Interviewer: What surface of the target does the binder cover?

Designer: The target is the 21 kDa hemolysin of an uncultured Candidatus Thioglobus species, possibly just one domain of it. The patch of interest is a helix, a loop and the strand that follows, with a few nearby residues. Every structure and verdict here comes from computer prediction, with no laboratory measurement behind it.

Interviewer: The target sequence is: MDDNSIAFSFFNWSGDDKMLENAHLNVLVHNKEVLITGEVPTIAAYNYITTQAPLQDVKIKKIINEVYIAPNSSLLSRAKDALITGEIDALFLGQQIFNPVHVKVTTENRTVYLMGSVTAREASKATKISSSVSGVKRIVKLFHYLKKRPAAEIAREKEKEAQKEQAAKLESQQVVIDAKKADLLRQIRALDPKGGTNF

The starting binder, a nanobody, is: QVQLVESGGGLVQPGGSLRLSCAASGSIFGADAVGWYRQAPGEQRESVASMRRDGEPYYADSVKGRFTISRDNAKNTVALQMNSLKPEDTAVYYCHAHDEDDRVFLIYWGQGTQVTVSS

The predicted pose of the binder on its target:
């Protein structure tokens, strides 16, 4: 997949480049557009990213430089950002308006970035979901807006949605089975009090 | 920079009334929406009432006819008049505002005020 190859090229470049040695950078690639977030210490480093990032892979269509000129964020701040991204991704899986694979999410310093080629209705839903997540202060919408989703893509998404419904049904059945197993184990422990330690 | 501060919460008997107020340190004039959310213990935060830029109110079905949202742009406040309160209305109430343009969605929350409806 071209997006994965581009991300790998960026990662290798940014990790090896001495101009970026003191930077904290993250990348999100969608449809050959590269979003760069994080921090650099100087305007010179910021401008260096803008000029050098497009050169890292010939497939890159666009660089979106959202890097701050600031001290690097703390590990705690980064952990909070990762939890926000994870929660948004999980919520995207639980809704029916758009296919989650069409919207990519990253969070930096409690700013959520949304990328994708989506309709206005889909973008509005993705934005609203993201706004509901605790800790989110700001959402940057980096969408390309479609007038209508192509018919072939709609048919493929219907098929994938049916497969996900079947997988979710099986997972729900497994949750019931696991609950019954846990209850049975609890009954067994009640017959042997010395063995009833916590897990 | 907008900061929201709620007041007016408290303990009230069923059938009683409370008026919540939300003061903003910056202007909320021109925000896409301002309003009130609530969260009871163990539940998700839910929208209670909101008012869009054009002043058209929205109410959750559970509060229609009992709650009234209003805004005072001169005082930079948003209020929620809560009448005929029920134990089910017990929650932390949060003032909320958001503003959105083509690129950016900004979110503002208050810290919350407790409302308890109990005999």
């Amino acid at each position: 997949m071209d997006d994965n190859s581009i991300a790998f090229s960026f990662f290798n470049w940014s990790g090896d480049d001495k101009m970026l040695e003191n930077a904290h950078l993250n990348v999100l690639v969608h449809n050959k557009e590269v979003l760069i977030t994080g921090e650099v210490p100087t305007i010179a480093a910021y401008n260096y990213i803008t000029t050098q990032a497009p050169l890292q892979d010939v497939k890159i269509k666009k660089i979106i430089n959202e890097v701050y000129i600031a001290p690097n964020s703390s590990l705690l701040s980064r952990a909070k950002d990762a939890l926000i991204t994870g929660e948004i991704d999980a919520l995207f899986l639980g809704q029916q308006i758009f296919n989650p694979v069409h919207v990519k999410v990253t969070t930096e310093n409690r700013t959520v970035y949304l990328m994708g080629s989506v309709t206005a209705r889909e973008a509005s839903k993705a934005t609203k979901i993201s706004s509901s997540v605790s800790g989110v202060k700001r959402i940057v919408k980096l969408f390309h807006y479609l007038k209508k989703r192509p018919a072939a893509e709609i048919a493929r998404e219907k098929e994938k949605e049916a497969q996900k419904e079947q997988a979710a049904k099986l997972e729900s059945q497994q949750v019931v089975i696991d609950a019954k197993k846990a209850d049975l184990l609890r009954q067994i422990r009640a017959l042997d009090p010395k063995g009833g330690t916590n897990f | 920079q907008v900061q929201l501060v709620e007041s007016g919460g408290g303990l009230v008997q069923p059938g009683g009334s409370l008026r919540l107020s939300c003061a903003a340190s910056g202007s909320i004039f021109g925000a896409d929406a301002v309003g009130w959310y609530r969260q009871a213990p163990g539940e998700q935060r839910e929208s209670v009432a909101s008012m869009r830029r054009d002043g058209e109110p929205y109410y959750a079905d559970s509060v229609k006819g009992r709650f009234t949202i209003s805004r005072d742009n001169a005082k930079n406040t948003v209020a929620l008049q809560m009448n005929s309160l029920k134990p089910e209305d017990t929650a932390v109430y949060y003032c909320h505002a958001h503003d959105e343009d083509d690129r950016v969605f900004l979110i503002y929350w208050g810290q919350g005020t407790q409302v308890t409806v109990s005999s």

Both are numbered sequentially, with no antibody scheme. Where does the binder sit?

Designer: It has no reliable placement to begin with. On the target, the patch runs from helix residues T127, K128, S131 and S132, through loop residues V133 to K137, into strand residues R138 to K141, with E66 nearby.

Interviewer: The first mutant is E100->M/R103->Y/F105->L, in the binder's CDR3 loop. What do the old residues touch, and what happens?

Designer: Without a placement, they have no known partners. The mutant scores below the start. It removes charge from the loop but remains unplaced, so the start stays the running best.

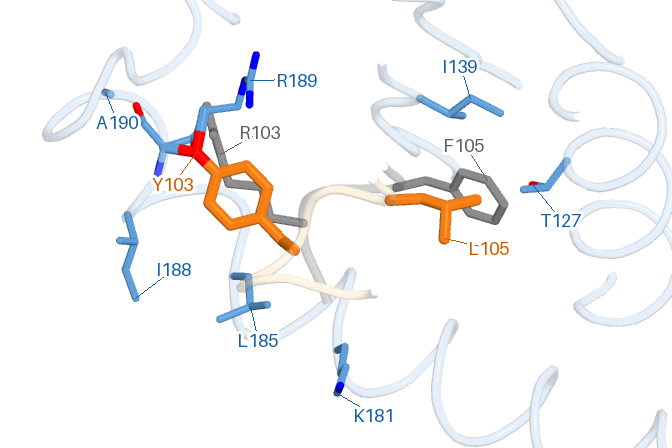
R103->Y/F105->L near target T127, I139 and L185, with the old binder overlaid on the new pose, old side chains gray, new ones orange and target residues blue. Dashes in these pictures mark polar contacts in a single prediction; only those that persist from model to model count as bonds in the text.

Interviewer: What about D102->P/L106->I, again at residues without known contacts?

Designer: Predicted affinity decreases. Proline restricts the backbone and isoleucine branches close to it, but no dependable pose emerges to show whether either matters.

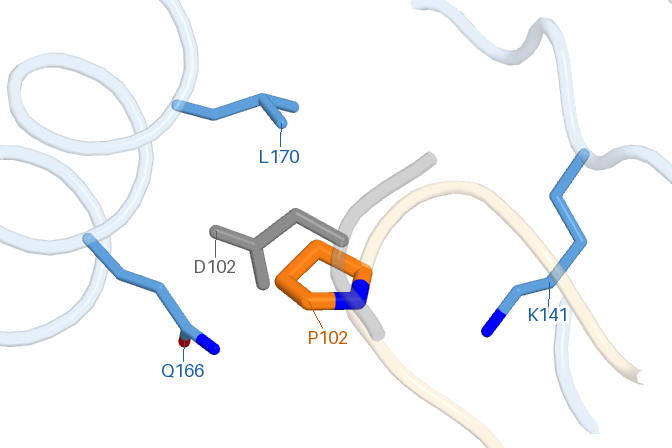
D102->P, overlaid near target K141, Q166 and L170.

Interviewer: And D102->Y/R103->D/F105->N, three neighbors with no assigned partners?

Designer: The calculation disfavors it. The edits reverse the charge at 103 and make 105 polar, but the docking stays too uncertain to blame any one.

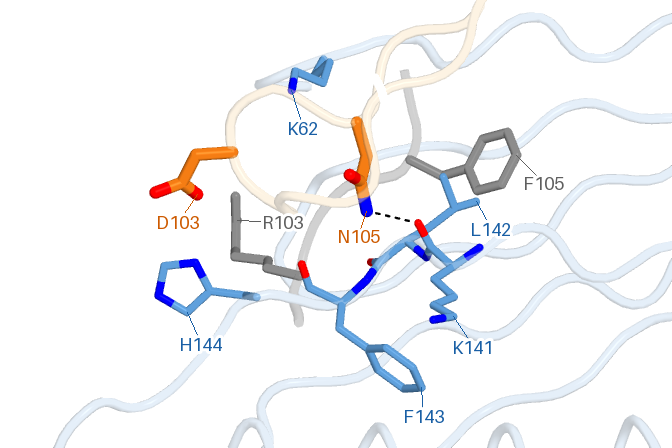
R103->D/F105->N, overlaid near target K62, K141 and F143.

Interviewer: R103->F/F105->G moves an aromatic ring between two unplaced positions. How does that fare?

Designer: It scores below the running best. Glycine can loosen a loop, though there are no trustworthy contacts to support that explanation.

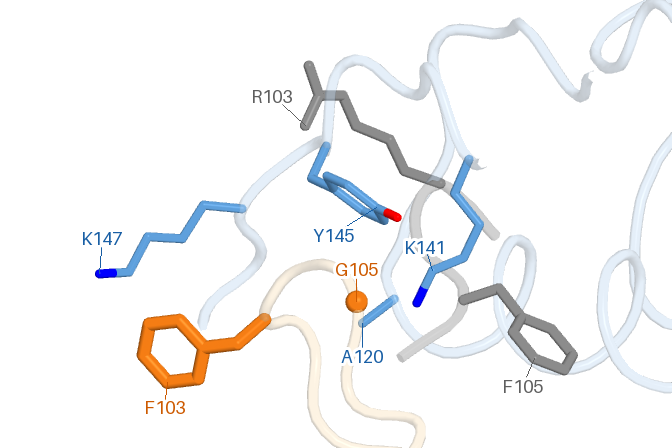
R103->F/F105->G, overlaid near target K141, Y145 and K147.

Interviewer: Next is H98->F/F105->K/L106->F. Does H98 have a partner?

Designer: None is known for any of the three. This mutant is disfavored, and the added rings and lysine find no convincing place on the target.

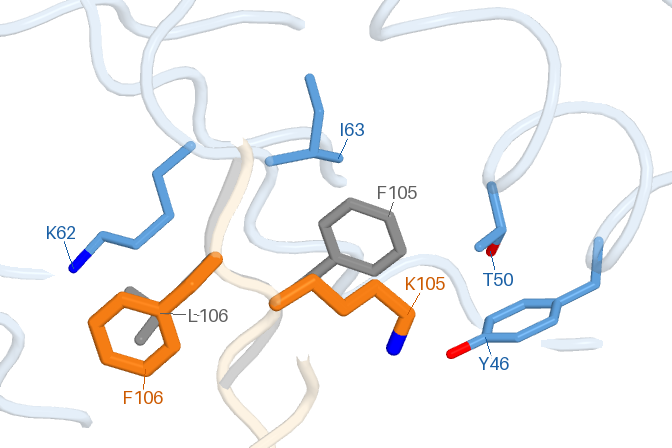
F105->K/L106->F, overlaid near target Y46, K62 and I63.

Interviewer: What of H98->S/D101->E/L106->W, whose original residues are likewise unplaced?

Designer: Here predicted affinity decreases. Tryptophan offers a broad surface for packing, but the pose remains unresolved and the cause unclear.

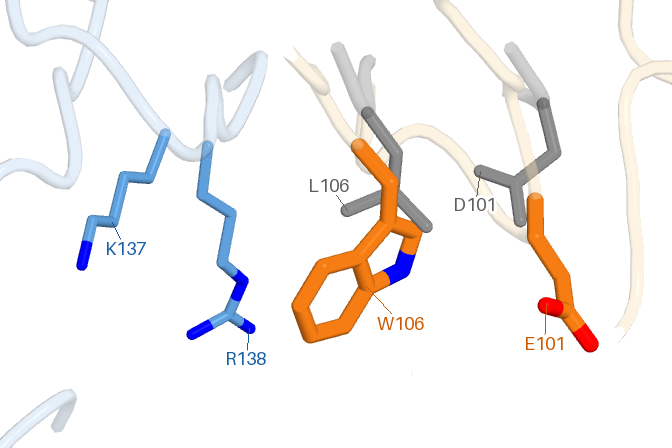
L106->W/D101->E, with target K137 and R138.

Interviewer: D102->N/R103->K/L106->M is chemically milder, again with no established contacts to lose.

Designer: It still scores below the start. The side chains keep roughly their sizes and one negative charge goes, but no credible interface appears.

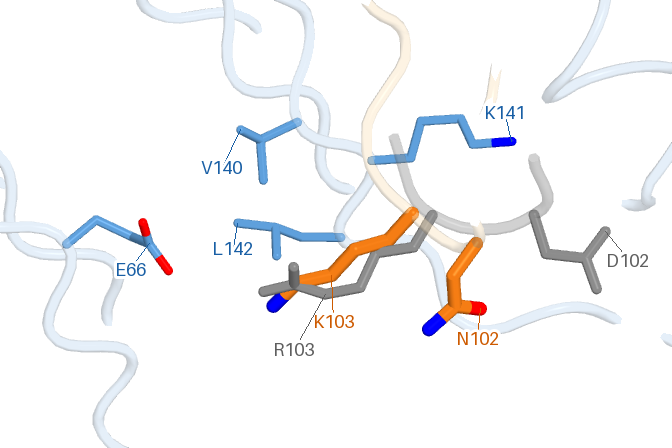
R103->K/D102->N, overlaid near target E66, V140 and K141.

Interviewer: How about D101->E/F105->V, where neither old residue has a known partner?

Designer: Predicted affinity is essentially unchanged, so the start remains the running best. There is a pose to read, however. Binder E101 makes no lasting contact, while V105 rests against target I139 and forms a backbone-to-backbone hydrogen bond with it. That suggests CDR3 can pair with the target's strand, although this alone brings no gain.

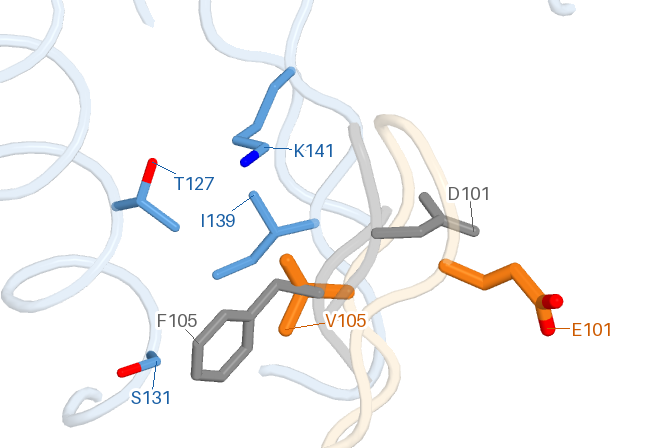
F105->V/D101->E, with target T127, S131, I139 and K141.

Interviewer: V104->T/F105->V/L106->Y puts that valine between different neighbors, all at positions unplaced in the start. What follows?

Designer: It scores about level with the running best and is not kept. The placement is uncertain again, so valine at 105 apparently does not guarantee the strand pairing.

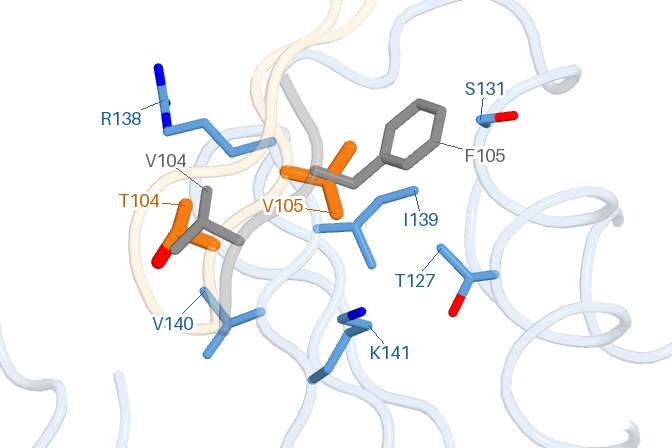
F105->V/V104->T, with target R138, I139, V140 and K141.

Interviewer: And H98->L/E100->D/R103->G, also without prior contacts?

Designer: The calculation has no real preference, and the start stays. The binder lands on a different surface: its L98 lies against target F8 and F11, its D100 grazes N4, and its G103 skims V27, L28 and V29. Leucine suits aromatic neighbors, but the rest is perhaps too lightly attached to help.

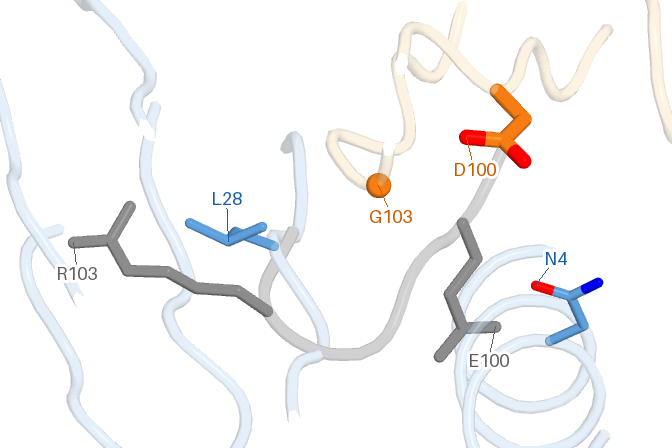
R103->G/E100->D, overlaid near target N4 and L28.

Interviewer: Then comes D101->Y/R103->Y/I107->L. Is anything known about I107?

Designer: It is as unplaced as the other two. The mutant is disfavored by the calculation. Exchanging charges for tyrosines yields no settled pose, and the leucine's effect cannot be separated out.

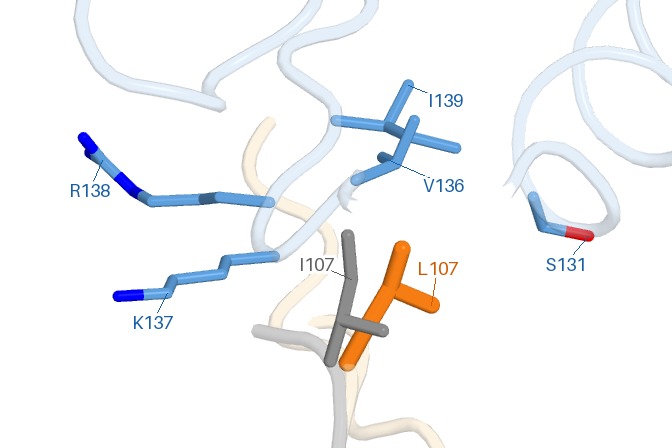
I107->L, overlaid near target S131, V136, K137 and I139.

Interviewer: What does D101->N/L106->H do, with no partners identified for either original?

Designer: Predicted affinity decreases. Both new side chains can form hydrogen bonds, but the model cannot locate the binder well enough to explain the drop.

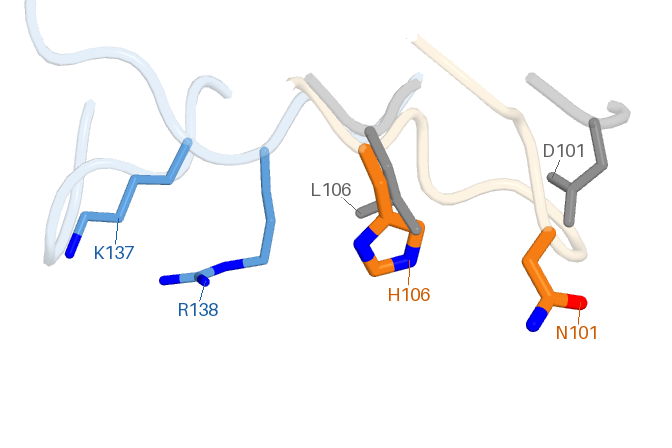
L106->H/D101->N, with target K137 and R138.

Interviewer: And V104->T/F105->Y/I107->L, modest edits to three unplaced hydrophobic residues?

Designer: That scores below the start, with the docking still in doubt. Both mutants containing L107 fall short, which hints that isoleucine suits the position better, though each carries other edits.

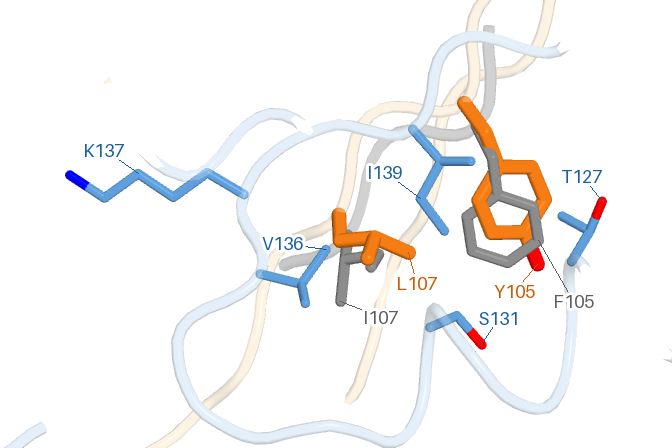
I107->L/F105->Y, with target S131, V136, K137 and I139.

Interviewer: Now D101->T/D102->P/F105->W, replacing two aspartates and a phenylalanine with no known contacts.

Designer: Predicted affinity increases, and this becomes the running best. Binder W105 lies against T127, K128 and S131 on the target helix, while its backbone pairs with I139. Binder P102 makes a backbone hydrogen bond to target K141, which T101 only brushes. The large ring plausibly anchors the loop while proline shapes it. No edit earns sole credit, and P102 also appears in an earlier, disfavored mutant.

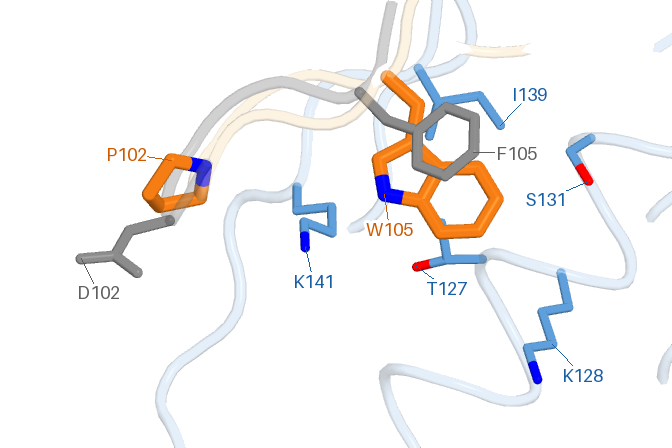
F105->W/D102->P, with target T127, K128, S131, I139 and K141.

Interviewer: On that background comes A31->M/Y58->D/L106->I. What do those residues touch?

Designer: Binder A31 in CDR1 and Y58 in CDR2 have no consistent contact, while L106 sits against target R138. The mutant scores above the running best, and all three edits carry forward. M31 and D58 remain out of steady contact, and I106 only grazes target K137. These contacts do not explain the gain. Isoleucine's preference for extended backbones might contribute, but it too appears in that earlier disfavored mutant, alongside P102.

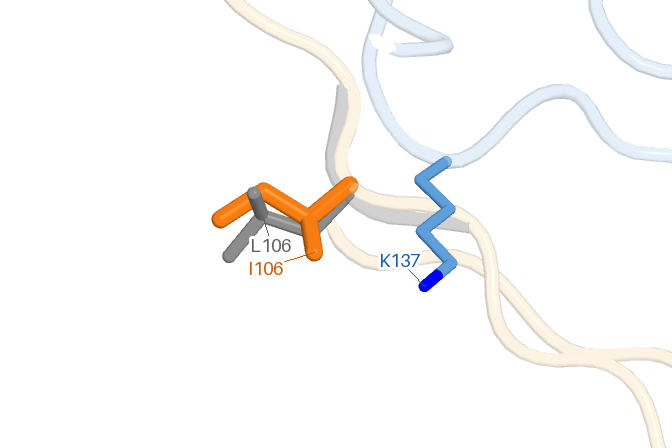
L106->I, overlaid near target K137.

Interviewer: What about W105->D/I106->T? Binder W105 currently contacts target T127, K128, S131 and I139, including the backbone bond to I139, and I106 grazes K137.

Designer: Predicted affinity increases by a large margin, giving a new running best. Binder D105 gives up the helix packing but keeps the backbone bond to I139, and now lies against target K141 and forms a salt bridge with it. T106 still only brushes K137.

The pose also shifts. The backbone hydrogen bond to K141 passes from binder P102 to T101, packing against target V140 passes from R103 to V104, and framework W109 gains a hydrogen bond to the backbone of target V136. A small acid suits this lysine-rich patch, and losing the bulky ring may let the loop settle along the strand. Threonine also suits strands, so the two edits cannot be disentangled.

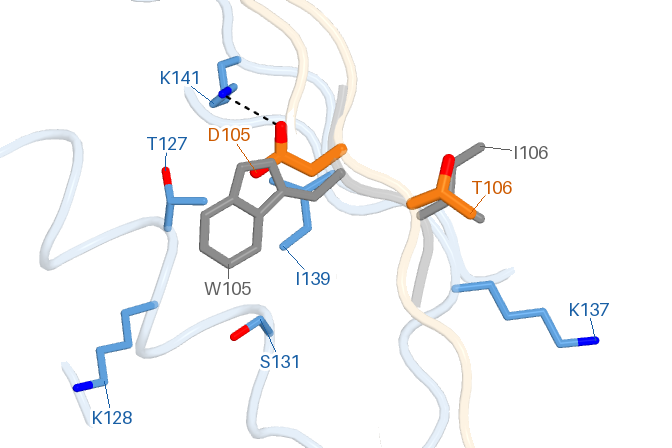
W105->D/I106->T, with target T127, K128, S131, K137, I139 and K141.

Interviewer: Which design is best overall?

Designer: That last mutant, which scores far above the start and has a confidently predicted interface. It carries A31->M/Y58->D/D101->T/D102->P/F105->D/L106->T.

Its sequence is: QVQLVESGGGLVQPGGSLRLSCAASGSIFGMDAVGWYRQAPGEQRESVASMRRDGEPDYADSVKGRFTISRDNAKNTVALQMNSLKPEDTAVYYCHAHDETPRVDTIYWGQGTQVTVSS

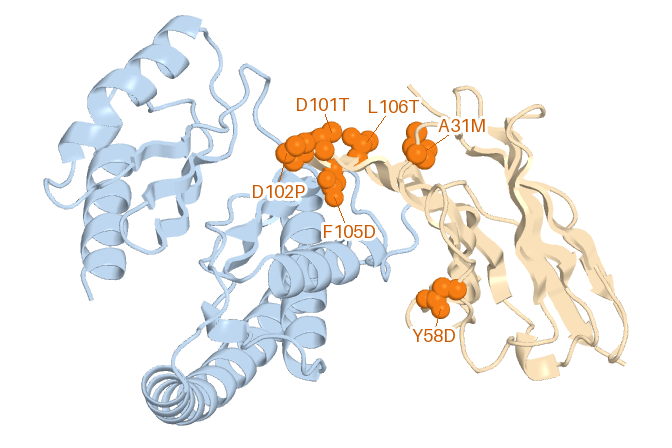
The whole final complex, with the target pale blue, the binder pale orange and the side chains that differ from the start as orange spheres.

Interviewer: So what does this target want from a binder?

Designer: The predictions favor a CDR3 that runs alongside the target strand, with the backbones of binder R103, D105 and I107 bonding to those of target K141, I139 and K137, respectively. They favor complementary charges beside that pairing: an acid at 105 for target K141 and a base at 103 for target E66. Compact hydrophobic side chains fill in, with binder V104 against V140, and I107 against S131, V136, K137 and I139. A small residue, threonine, fits at 101, where it makes a backbone hydrogen bond to K141.

The unedited parts of the binder cover the helix and loop. Aromatic Y37 and W109 rest on target S132, with W109 also bonding to the backbone of V136. Binder R45 hydrogen-bonds to S134, and H96 to the backbone of S131.

As for what to avoid, the predictions argue against relying on bulk at 105, since tryptophan scores far below aspartate when the latter comes with T106. They also give no support to large rings at 106, or to replacing R103 or I107, though those edits appear only in combinations and mostly without reliable poses.